Substitutions in a minibinder against a peptidyl-prolyl cis-trans isomerase

The surface covered by this 83-residue minibinder, on a peptidyl-prolyl cis-trans isomerase from leotiomyceta, included a hydrophobic patch of tryptophan, phenylalanine and isoleucine, bordered by loops bearing aspartates and exposed backbone. All structures and effects on binding described here were computed, not measured.

Target sequence: MPASHTPFQSHEAPNPSVSEAVAHSLPHPARSLTSSPTDQQGTIVVELYTQHAPRTCENFRALAERGYYDNTIFHRIIPDFMVQGGDPTGTGRGGESIYGPKFDDEIHPGLKHTGAGILSMANAGPNTNGSQFFITLAPTPWLDGKHAIFGRVRKGIRVVQRMGLVPTDADDRPRTDVRINRAYVLRGDGGGGGEEGEEEVGGEA

Starting binder: MKKKYKLRFLREKFEKYREKVEKILELFLEFLEKYNPERNTMVVKYSDGTLVFLRFDPETGTISVYFIDKNGYPEKVARLEEE

A model of the two together, with the target as the first chain:
């Protein structure tokens, strides 16, 4: 059990002073109020960065092809931060890779969490990648160098954004499951587009 | 003032951070008052390298407080709710 999720110690020593405060300005949720879910196809197409993170991309592709992500939920959604899923147990503590329970980080220095729609691996510290991933809803630069970025949302960013607005409980779990109906590799029939291992990820609210 | 807020910690073990959380919430509330309603998050970096992520939900008026560990993992520690 990763104890790394325990909050900081602040014992007899004085509290640290604030050295930097960075405010993020995000699209106001009121804009989404005017966009009631009339376009609820729930299809997300991702582009995989196979040259930057080949083993991570192969893991995601193979798991999707095997049906590993089918009917899994996004068990943790933090508005204006990210949506996290890819755990077949739905608990946040499960999921394994095609290489075994865990595999090493493929962190490319040219890839940064610069905005919404970045596909990155969830983990429990260095070199603990399994099957869980997240998609950013905003810039998250504090994750740079700590999570392996392996792709981006190519189509369906509005679906991801709507997922970020579902009501959640105190543990950031959606009150109504947001579920991947099917995840699969988009294939051209010899003349099709996307050769980067695009994935379709459906969500339910 | 006229608004009443209740600070709730998600776990008892986080109660020891009450003073720190209250100070950072005061900073965030001041920040929200200075900017238009489109600003709803803040990241505070402390001198010891620790990070705190705060988010204001304009629909509910709730502020969520997360401690971010050295791996970048956010753990929700507290909520400030209007009574």
């Amino acid at each position: 059990m990763p104890a790394s999720h325990t909050p900081f110690q602040s014992h007899e020593a004085p509290n640290p002073s604030v050295s930097e405060a960075v405010a993020h300005s995000l699209p106001h949720p009121a804009r989404s109020l005017t966009s009631s879910p009339t376009d609820q196809q729930g299809t997300i197409v991702v582009e995989l960065y196979t040259q930057h993170a080949p083993r991570t991309c192969e893991n995601f592709r193979a798991l999707a092809e095997r049906g590993y992500y089918d009917n899994t939920i996004f068990h943790r959604i933090i508005p204006d931060f990210m949506v996290q899923g890819g755990d077949p147990t739905g608990t946040g503590r499960g999921g394994e890779s095609i290489y075994g329970p865990k595999f090493d980080d493929e962190i490319h220095p040219g890839l940064k969490h610069t905005g919404a729609g970045i596909l990155s691996m969830a983990n429990a510290g260095p070199n603990t990648n399994g099957s869980q991933f997240f998609i950013t809803l905003a810039p998250t630069p504090w994750l740079d160098g700590k999570h392996a970025i392996f792709g981006r949302v190519r189509k369906g960013i509005r679906v991801v954004q709507r997922m970020g607005l579902v009501p959640t409980d105190a543990d950031d779990r959606p009150r109504t499951d947001v579920r991947i109906n099917r995840a699969y590799v988009l294939r051209g029939d010899g003349g099709g587009g996307g050769e980067e291992g695009e994935e379709e990820v459906g969500g339910e609210a | 003032m006229k608004k009443k807020y209740k600070l709730r910690f998600l776990r008892e073990k986080f109660e020891k951070y009450r003073e720190k959380v209250e100070k950072i919430l005061e900073l965030f509330l001041e920040f929200l008052e200075k900017y238009n309603p489109e600003r709803n998050t803040m990241v505070v970096k402390y001198s010891d390298g620790t990070l705190v992520f705060l988010r204001f939900d304009p629909e509910t008026g709730t502020i969520s407080v997360y401690f971010i560990d050295k791996n970048g993992y956010p753990e929700k520690v507290a909520r400030l709710e209007e009574e």

Each step modified the parent, the best design up to that point, and substitutions always refer to the binder.

The first step changed Asn71 to Met, Pro74 to Phe and Arg79 to Lys. Asn71 lay against target Gly125, Pro74 against target Arg76, Ile78 and Phe81, and Arg79 had no steady partner. The modelled interface deteriorated sharply, leaving no reliable pose. Phenylalanine may have been too large for the proline's site.

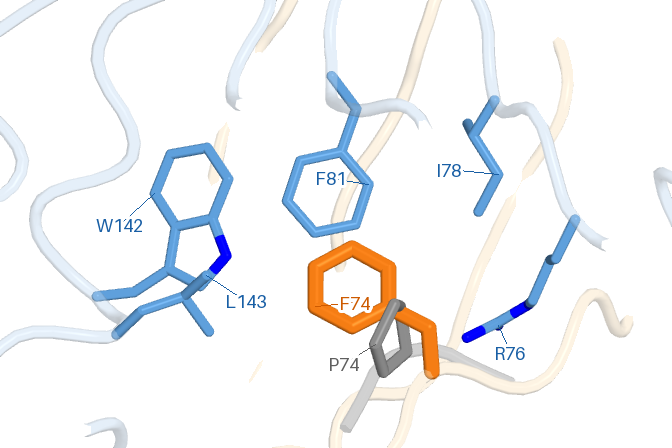
Pro74 to Phe, with the old side chain gray, the new one orange, and target residues including Arg76, Ile78 and Phe81 blue. These views use one predicted model apiece and draw its polar contacts as dashes; only those that persist from model to model count as bonds in the text.

Step two changed Asn71 to Tyr, in the loop touching target Gly125, and Lys76 to Arg, at a salt bridge with target Asp172. The pair was predicted to boost binding and was kept. Tyr71 retained a backbone hydrogen bond to target His147 and extended its packing to Pro126, while binder Arg76 kept the bridge and also bonded to the backbone of target Asp169. Either the ring against proline or arginine's extra donors could have helped.

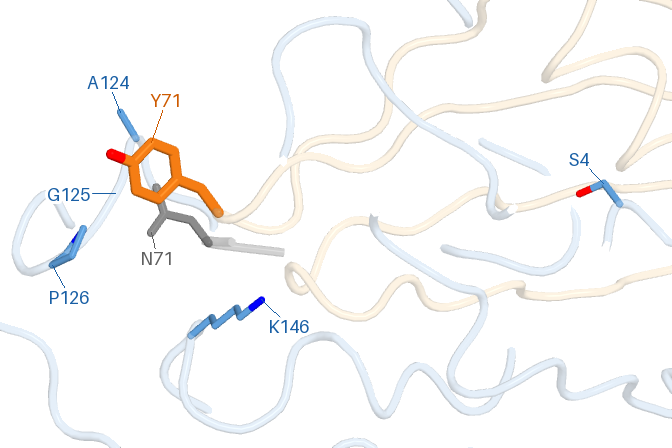
Asn71 to Tyr beside target Gly125 and Pro126.

Next came Lys20 to Ala and Arg55 to Gln. Lys20 only grazed target Phe8, whereas Arg55 rested on target Pro79 and formed a salt bridge with Asp80. This was predicted to diminish binding. Gln55 bonded to the Pro79 backbone but let go of Asp80, a plausible cost even though binder Arg39 took up that aspartate.

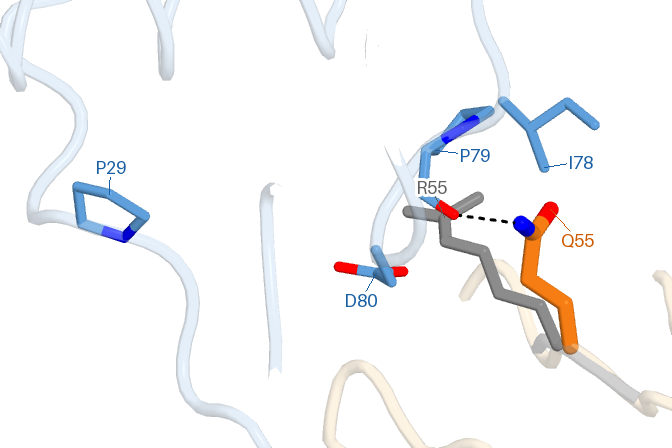
Arg55 to Gln near target Pro79 and Asp80.

Step four combined Glu30 to Ile, at a helix position without steady contacts, and Tyr73 to Asn. The tyrosine had packed against target Asn123 and Ala124 and hydrogen-bonded to their backbone. The modelled interface improved, and this became the parent. The binder shifted, with Asn73 keeping only the Asn123 bond, so the contacts did not explain the gain.

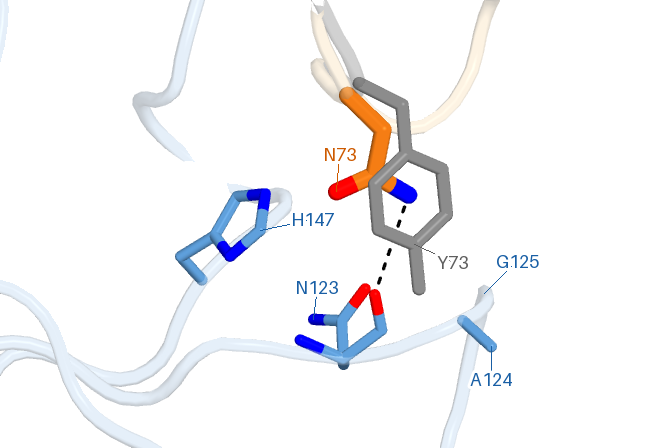
Tyr73 to Asn beside target Asn123 and Ala124.

Leu51 to Phe, Asn73 to Leu and Pro74 to Arg followed. On the target, Leu51 had touched Trp142, Asn73 the Asn123 backbone, and Pro74 the Arg76 strand. The set was predicted to be severely damaging, and no dependable complex emerged. Leucine's side chain cannot hydrogen-bond, and the new arginine may have crowded and repelled target Arg76.

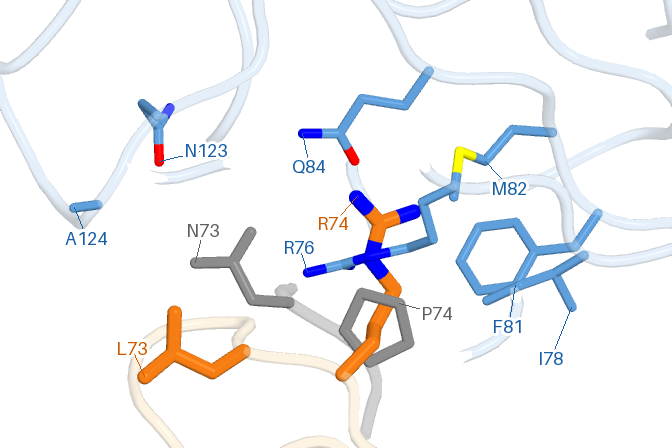
Pro74 to Arg and Asn73 to Leu, overlaid on the parent's pose near target Arg76, Phe81 and Asn123.

Step six changed Arg11 to Ile, Phe53 to Val and binder Arg76 to Gln. The arginines had paired with target Asp171 and Asp172, and Phe53 lay against target Phe81 and Trp142. Predicted binding fell steeply, and the binder could not be placed with confidence. Salt bridges and aromatic packing were removed together, so their shares could not be separated.

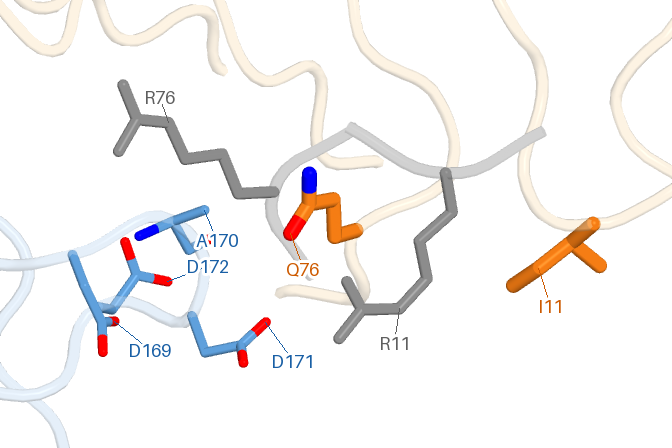
Binder Arg76 to Gln and Arg11 to Ile near target Asp171 and Asp172.

Phe53 to Met and Ile68 to Tyr then altered two strand residues that both touched target Trp142. The modelled interface deteriorated greatly, with no trustworthy pose. Losing one ring and adding another nearby probably upset the fit around the tryptophan.

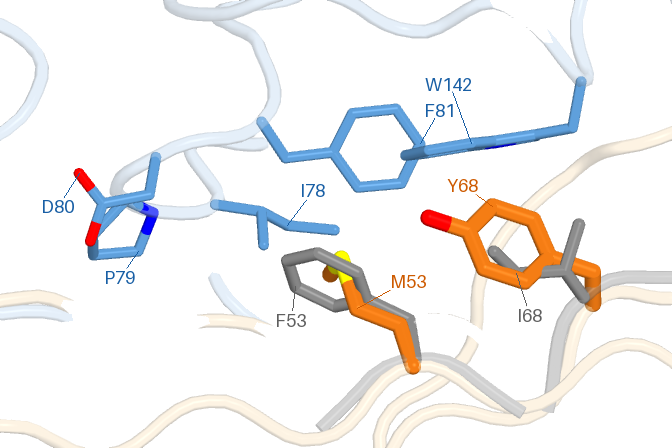
Phe53 to Met and Ile68 to Tyr, overlaid on the parent's pose by target Phe81 and Trp142.

Step eight made Phe53 to Ile, Arg55 to Glu and Asn73 to Gly, at contacts with the target's aromatic pair, Asp80 and Asn123 respectively. It was predicted to be very damaging and gave no reliable complex. An acid facing Asp80, the missing ring and a flexible glycine in a strand were all plausible causes.

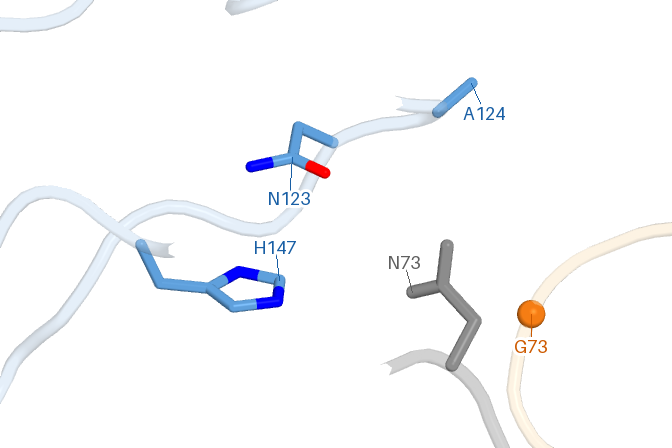
Asn73 to Gly, overlaid on the parent's pose by target Asn123 and Ala124.

Step nine brought Leu10 to Ile, Arg11 to Lys and Tyr66 to Leu. The first two had met target Ala170 and Asp171, while Tyr66 touched target Ile78 and hydrogen-bonded to Asp172. These were predicted to diminish binding greatly. In a shifted pose, Leu66 kept only Ile78, Ile10 just brushed Ala170 and Lys11 had no steady partner, suggesting a loosened hold on the acidic loop.

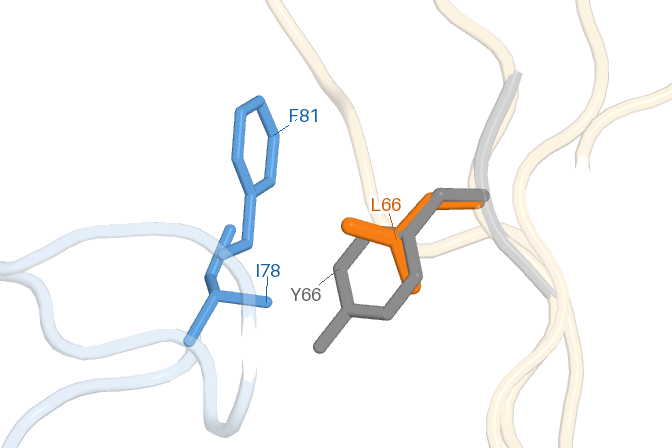
Tyr66 to Leu near target Ile78 and Phe81, with the parent overlaid on the new pose.

Arg55 to His, at the bridge to target Asp80, was next paired with Gly61 to Lys, which had no lasting contact. They were predicted to be tolerated, and the parent stayed. His55 still packed against target Pro79 and Asp80 and hydrogen-bonded to the latter, apparently an adequate replacement for the salt bridge.

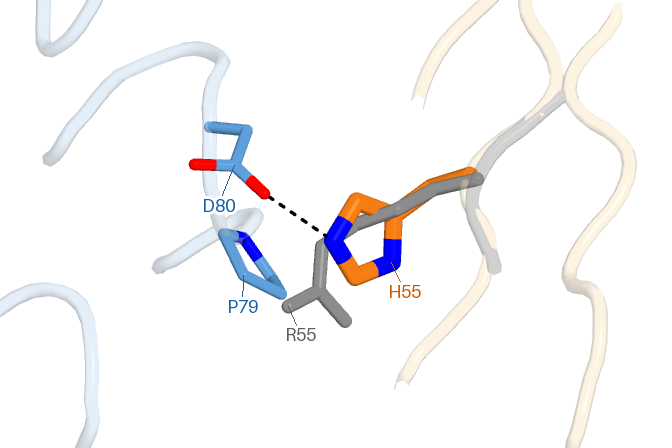
Arg55 to His beside target Pro79 and Asp80.

Step eleven joined Arg55 to His with Arg11 to Glu and Phe53 to Ser, at contacts with target Asp80, Asp171 and the aromatic pair. The modelled interface deteriorated badly, and no pose was convincing. Since histidine had been tolerated, suspicion fell on the lost ring or the acid near Asp171.

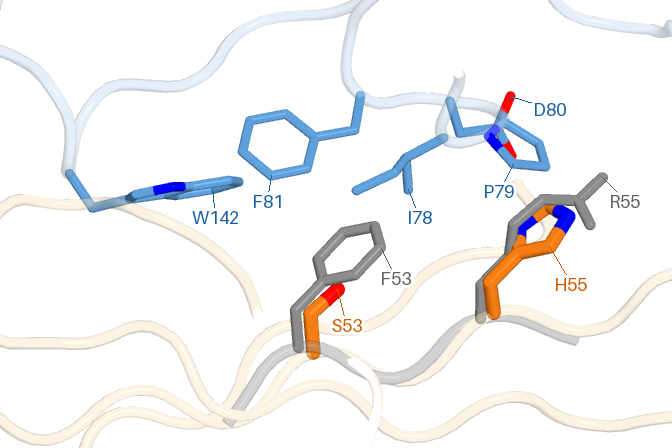
Arg55 to His and Phe53 to Ser near target Asp80, Phe81 and Trp142.

Then came Thr41 to Asp, where threonine touched target Asp80, and Pro74 to Tyr, over target Arg76, Ile78 and Phe81. The pair was predicted to be highly damaging, leaving the binder's position uncertain. Charge repulsion at Asp80, or bulk again replacing the proline, could have been responsible.

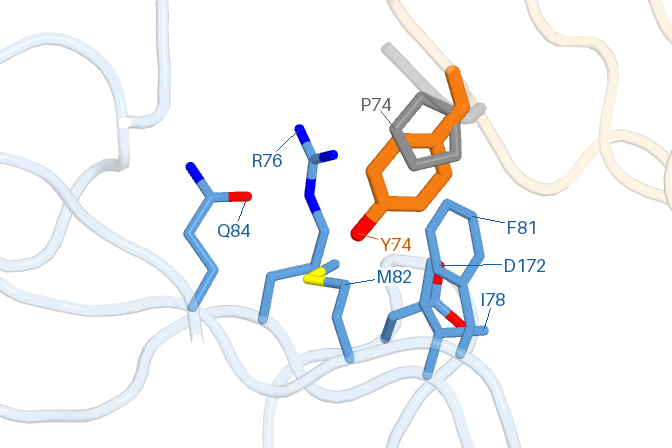
Pro74 to Tyr, overlaid on the parent's pose by target Arg76, Ile78 and Phe81.

Step thirteen changed Arg11 to Tyr, Arg55 to Asp and Tyr71 to Phe. The arginines had bridged to target Asp171 and Asp80, and Tyr71 covered target Gly125 and Pro126. Predicted binding diminished sharply. Phe71 preserved the tyrosine's contacts, so the likelier causes were the lost bridges and the negative charge of Asp55 close to Asp80.

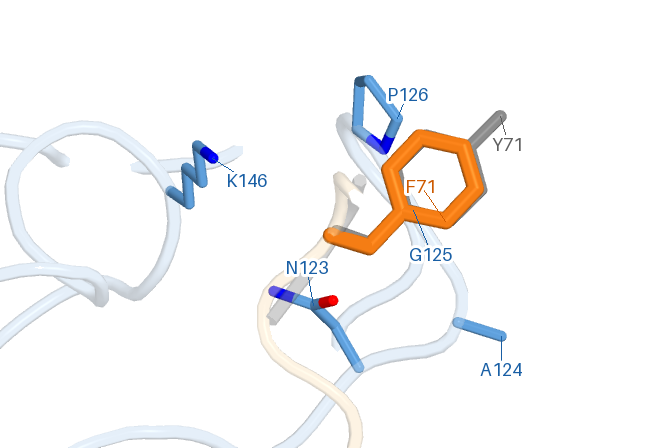
Tyr71 to Phe beside target Gly125 and Pro126.

Tyr17 to Phe, Asn40 to Arg and Leu51 to Ala came next. Only Leu51 had a steady contact, with target Trp142. The set was predicted to be advantageous and was carried forward. The binder shifted, bringing its Lys45 onto Trp142 and its Gly49 backbone into a hydrogen bond with target Lys146. Phe17 and Ala51 made no steady contact, Arg40 grazed target Asp80, and binder Leu10 left target Ala170. The gain may have come from this reseating, though no single substitution could be credited.

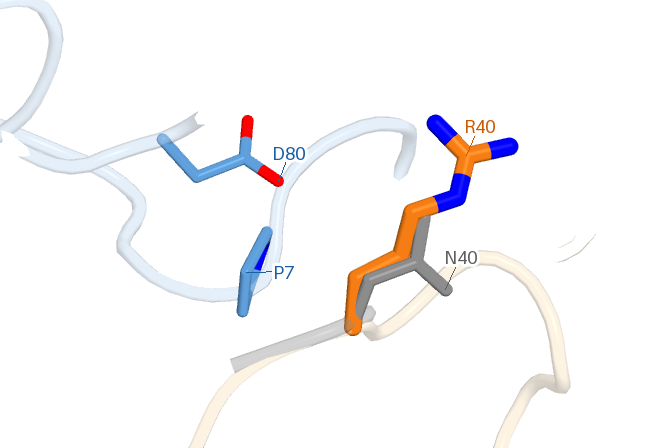
Asn40 to Arg near target Pro7 and Asp80, with the previous parent overlaid on the new pose.

Step fifteen made Lys45 to Gln and Phe53 to Tyr, both at contacts with target Trp142. The modelled interface was about as good as before, and the parent was retained. Both kept their packing, and Tyr53 added hydrogen bonds to the backbone of target Pro79 and Asp80. The ring seemed to matter more than the hydroxyl.

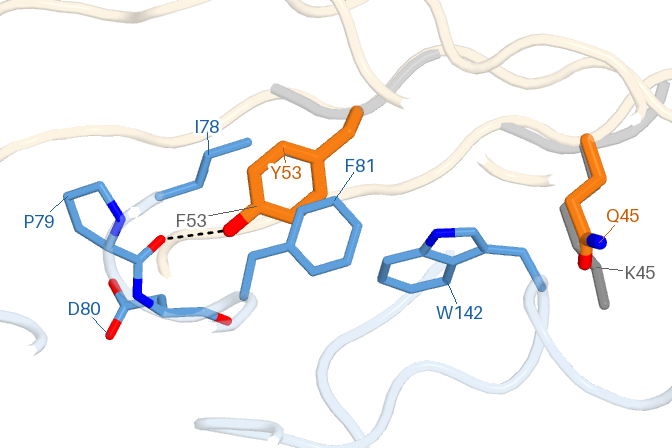
Phe53 to Tyr and Lys45 to Gln near target Pro79, Asp80, Phe81 and Trp142.

Arg11 to Lys, Lys23 to Glu and Arg55 to His followed. In this parent only Arg55 of the three engaged the target steadily, at Pro79 and Asp80. The substitutions were predicted to be tolerated but were not kept. Despite a shift in pose, His55 again hydrogen-bonded to Asp80, which probably sufficed.

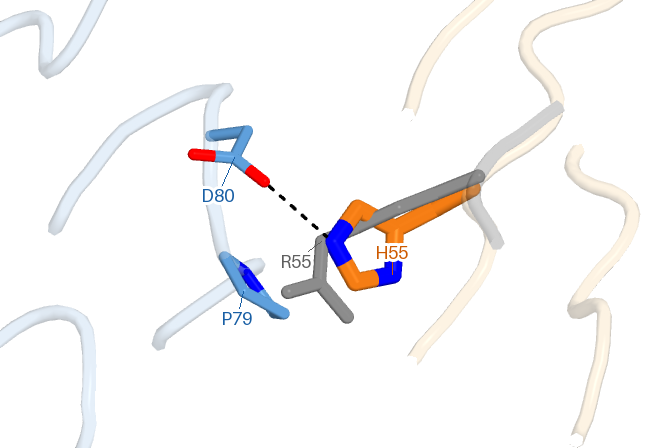
Arg55 to His with target Pro79 and Asp80.

Step seventeen reversed charges through Glu38 to Lys, Arg55 to Glu and binder Arg76 to Glu. Glu38 had no steady partner, while the arginines paired with target Asp80 and Asp172. This was predicted to diminish binding severely. The pose moved and each new glutamate lay near an aspartate, a likely repulsion that a new bridge from binder Arg39 to Asp80 did not offset.

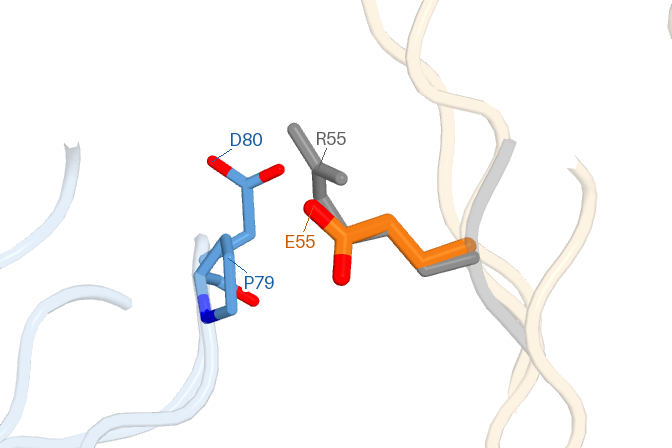
Arg55 to Glu beside target Pro79 and Asp80.

Step eighteen changed Tyr66 to Lys and Gly72 to Arg. Tyr66 had contacted target Ile78 and Asp172, and Gly72 lightly touched target Leu143, Lys146 and His147. The modelled interface deteriorated drastically, with no credible pose. Lysine may not have replaced the ring's packing, or arginine may have lacked room.

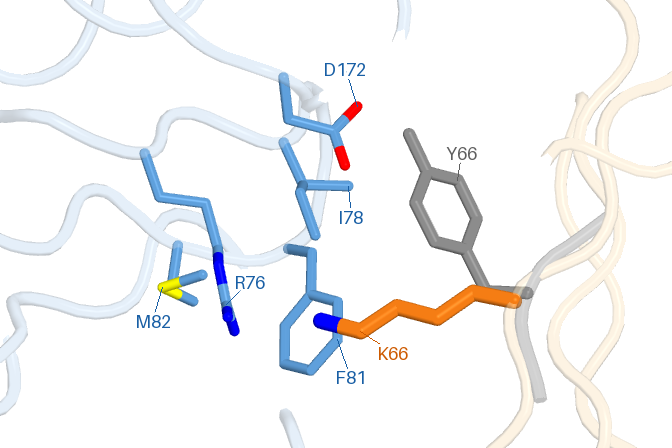
Tyr66 to Lys, overlaid on the parent's pose by target Ile78 and Asp172.

The best design came from step fourteen, with a confidently modelled interface predicted to be far better than the starting one. It carried Tyr17 to Phe, Glu30 to Ile, Asn40 to Arg, Leu51 to Ala, Asn71 to Tyr, Tyr73 to Asn and Lys76 to Arg.

Final binder: MKKKYKLRFLREKFEKFREKVEKILELFLIFLEKYNPERRTMVVKYSDGTAVFLRFDPETGTISVYFIDKYGNPERVARLEEE

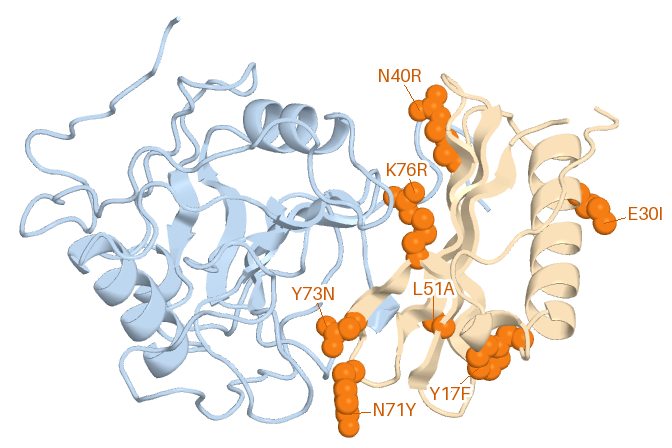
The final complex, with the target pale blue, the binder pale orange and side chains that differ from the start as orange spheres.

For this target, the predictions favored an aromatic ring at binder position 53, Phe or Tyr, against target Phe81 and Trp142, with binder Val43, Lys45 and Ile68 also around the tryptophan. They favored compact Pro74 over target Arg76, Ile78 and Phe81, Tyr66 spanning target Ile78 and Asp172, and a ring at position 71 along target Gly125 and Pro126. At the acidic rim, they preferred Arg or His at binder position 55 for Asp80, and Arg at binder position 76 for Asp172. The things to avoid, all inferred from combined substitutions, were acids facing those aspartates, nonaromatic residues at 53 or 66, and bulky side chains at 72 or 74.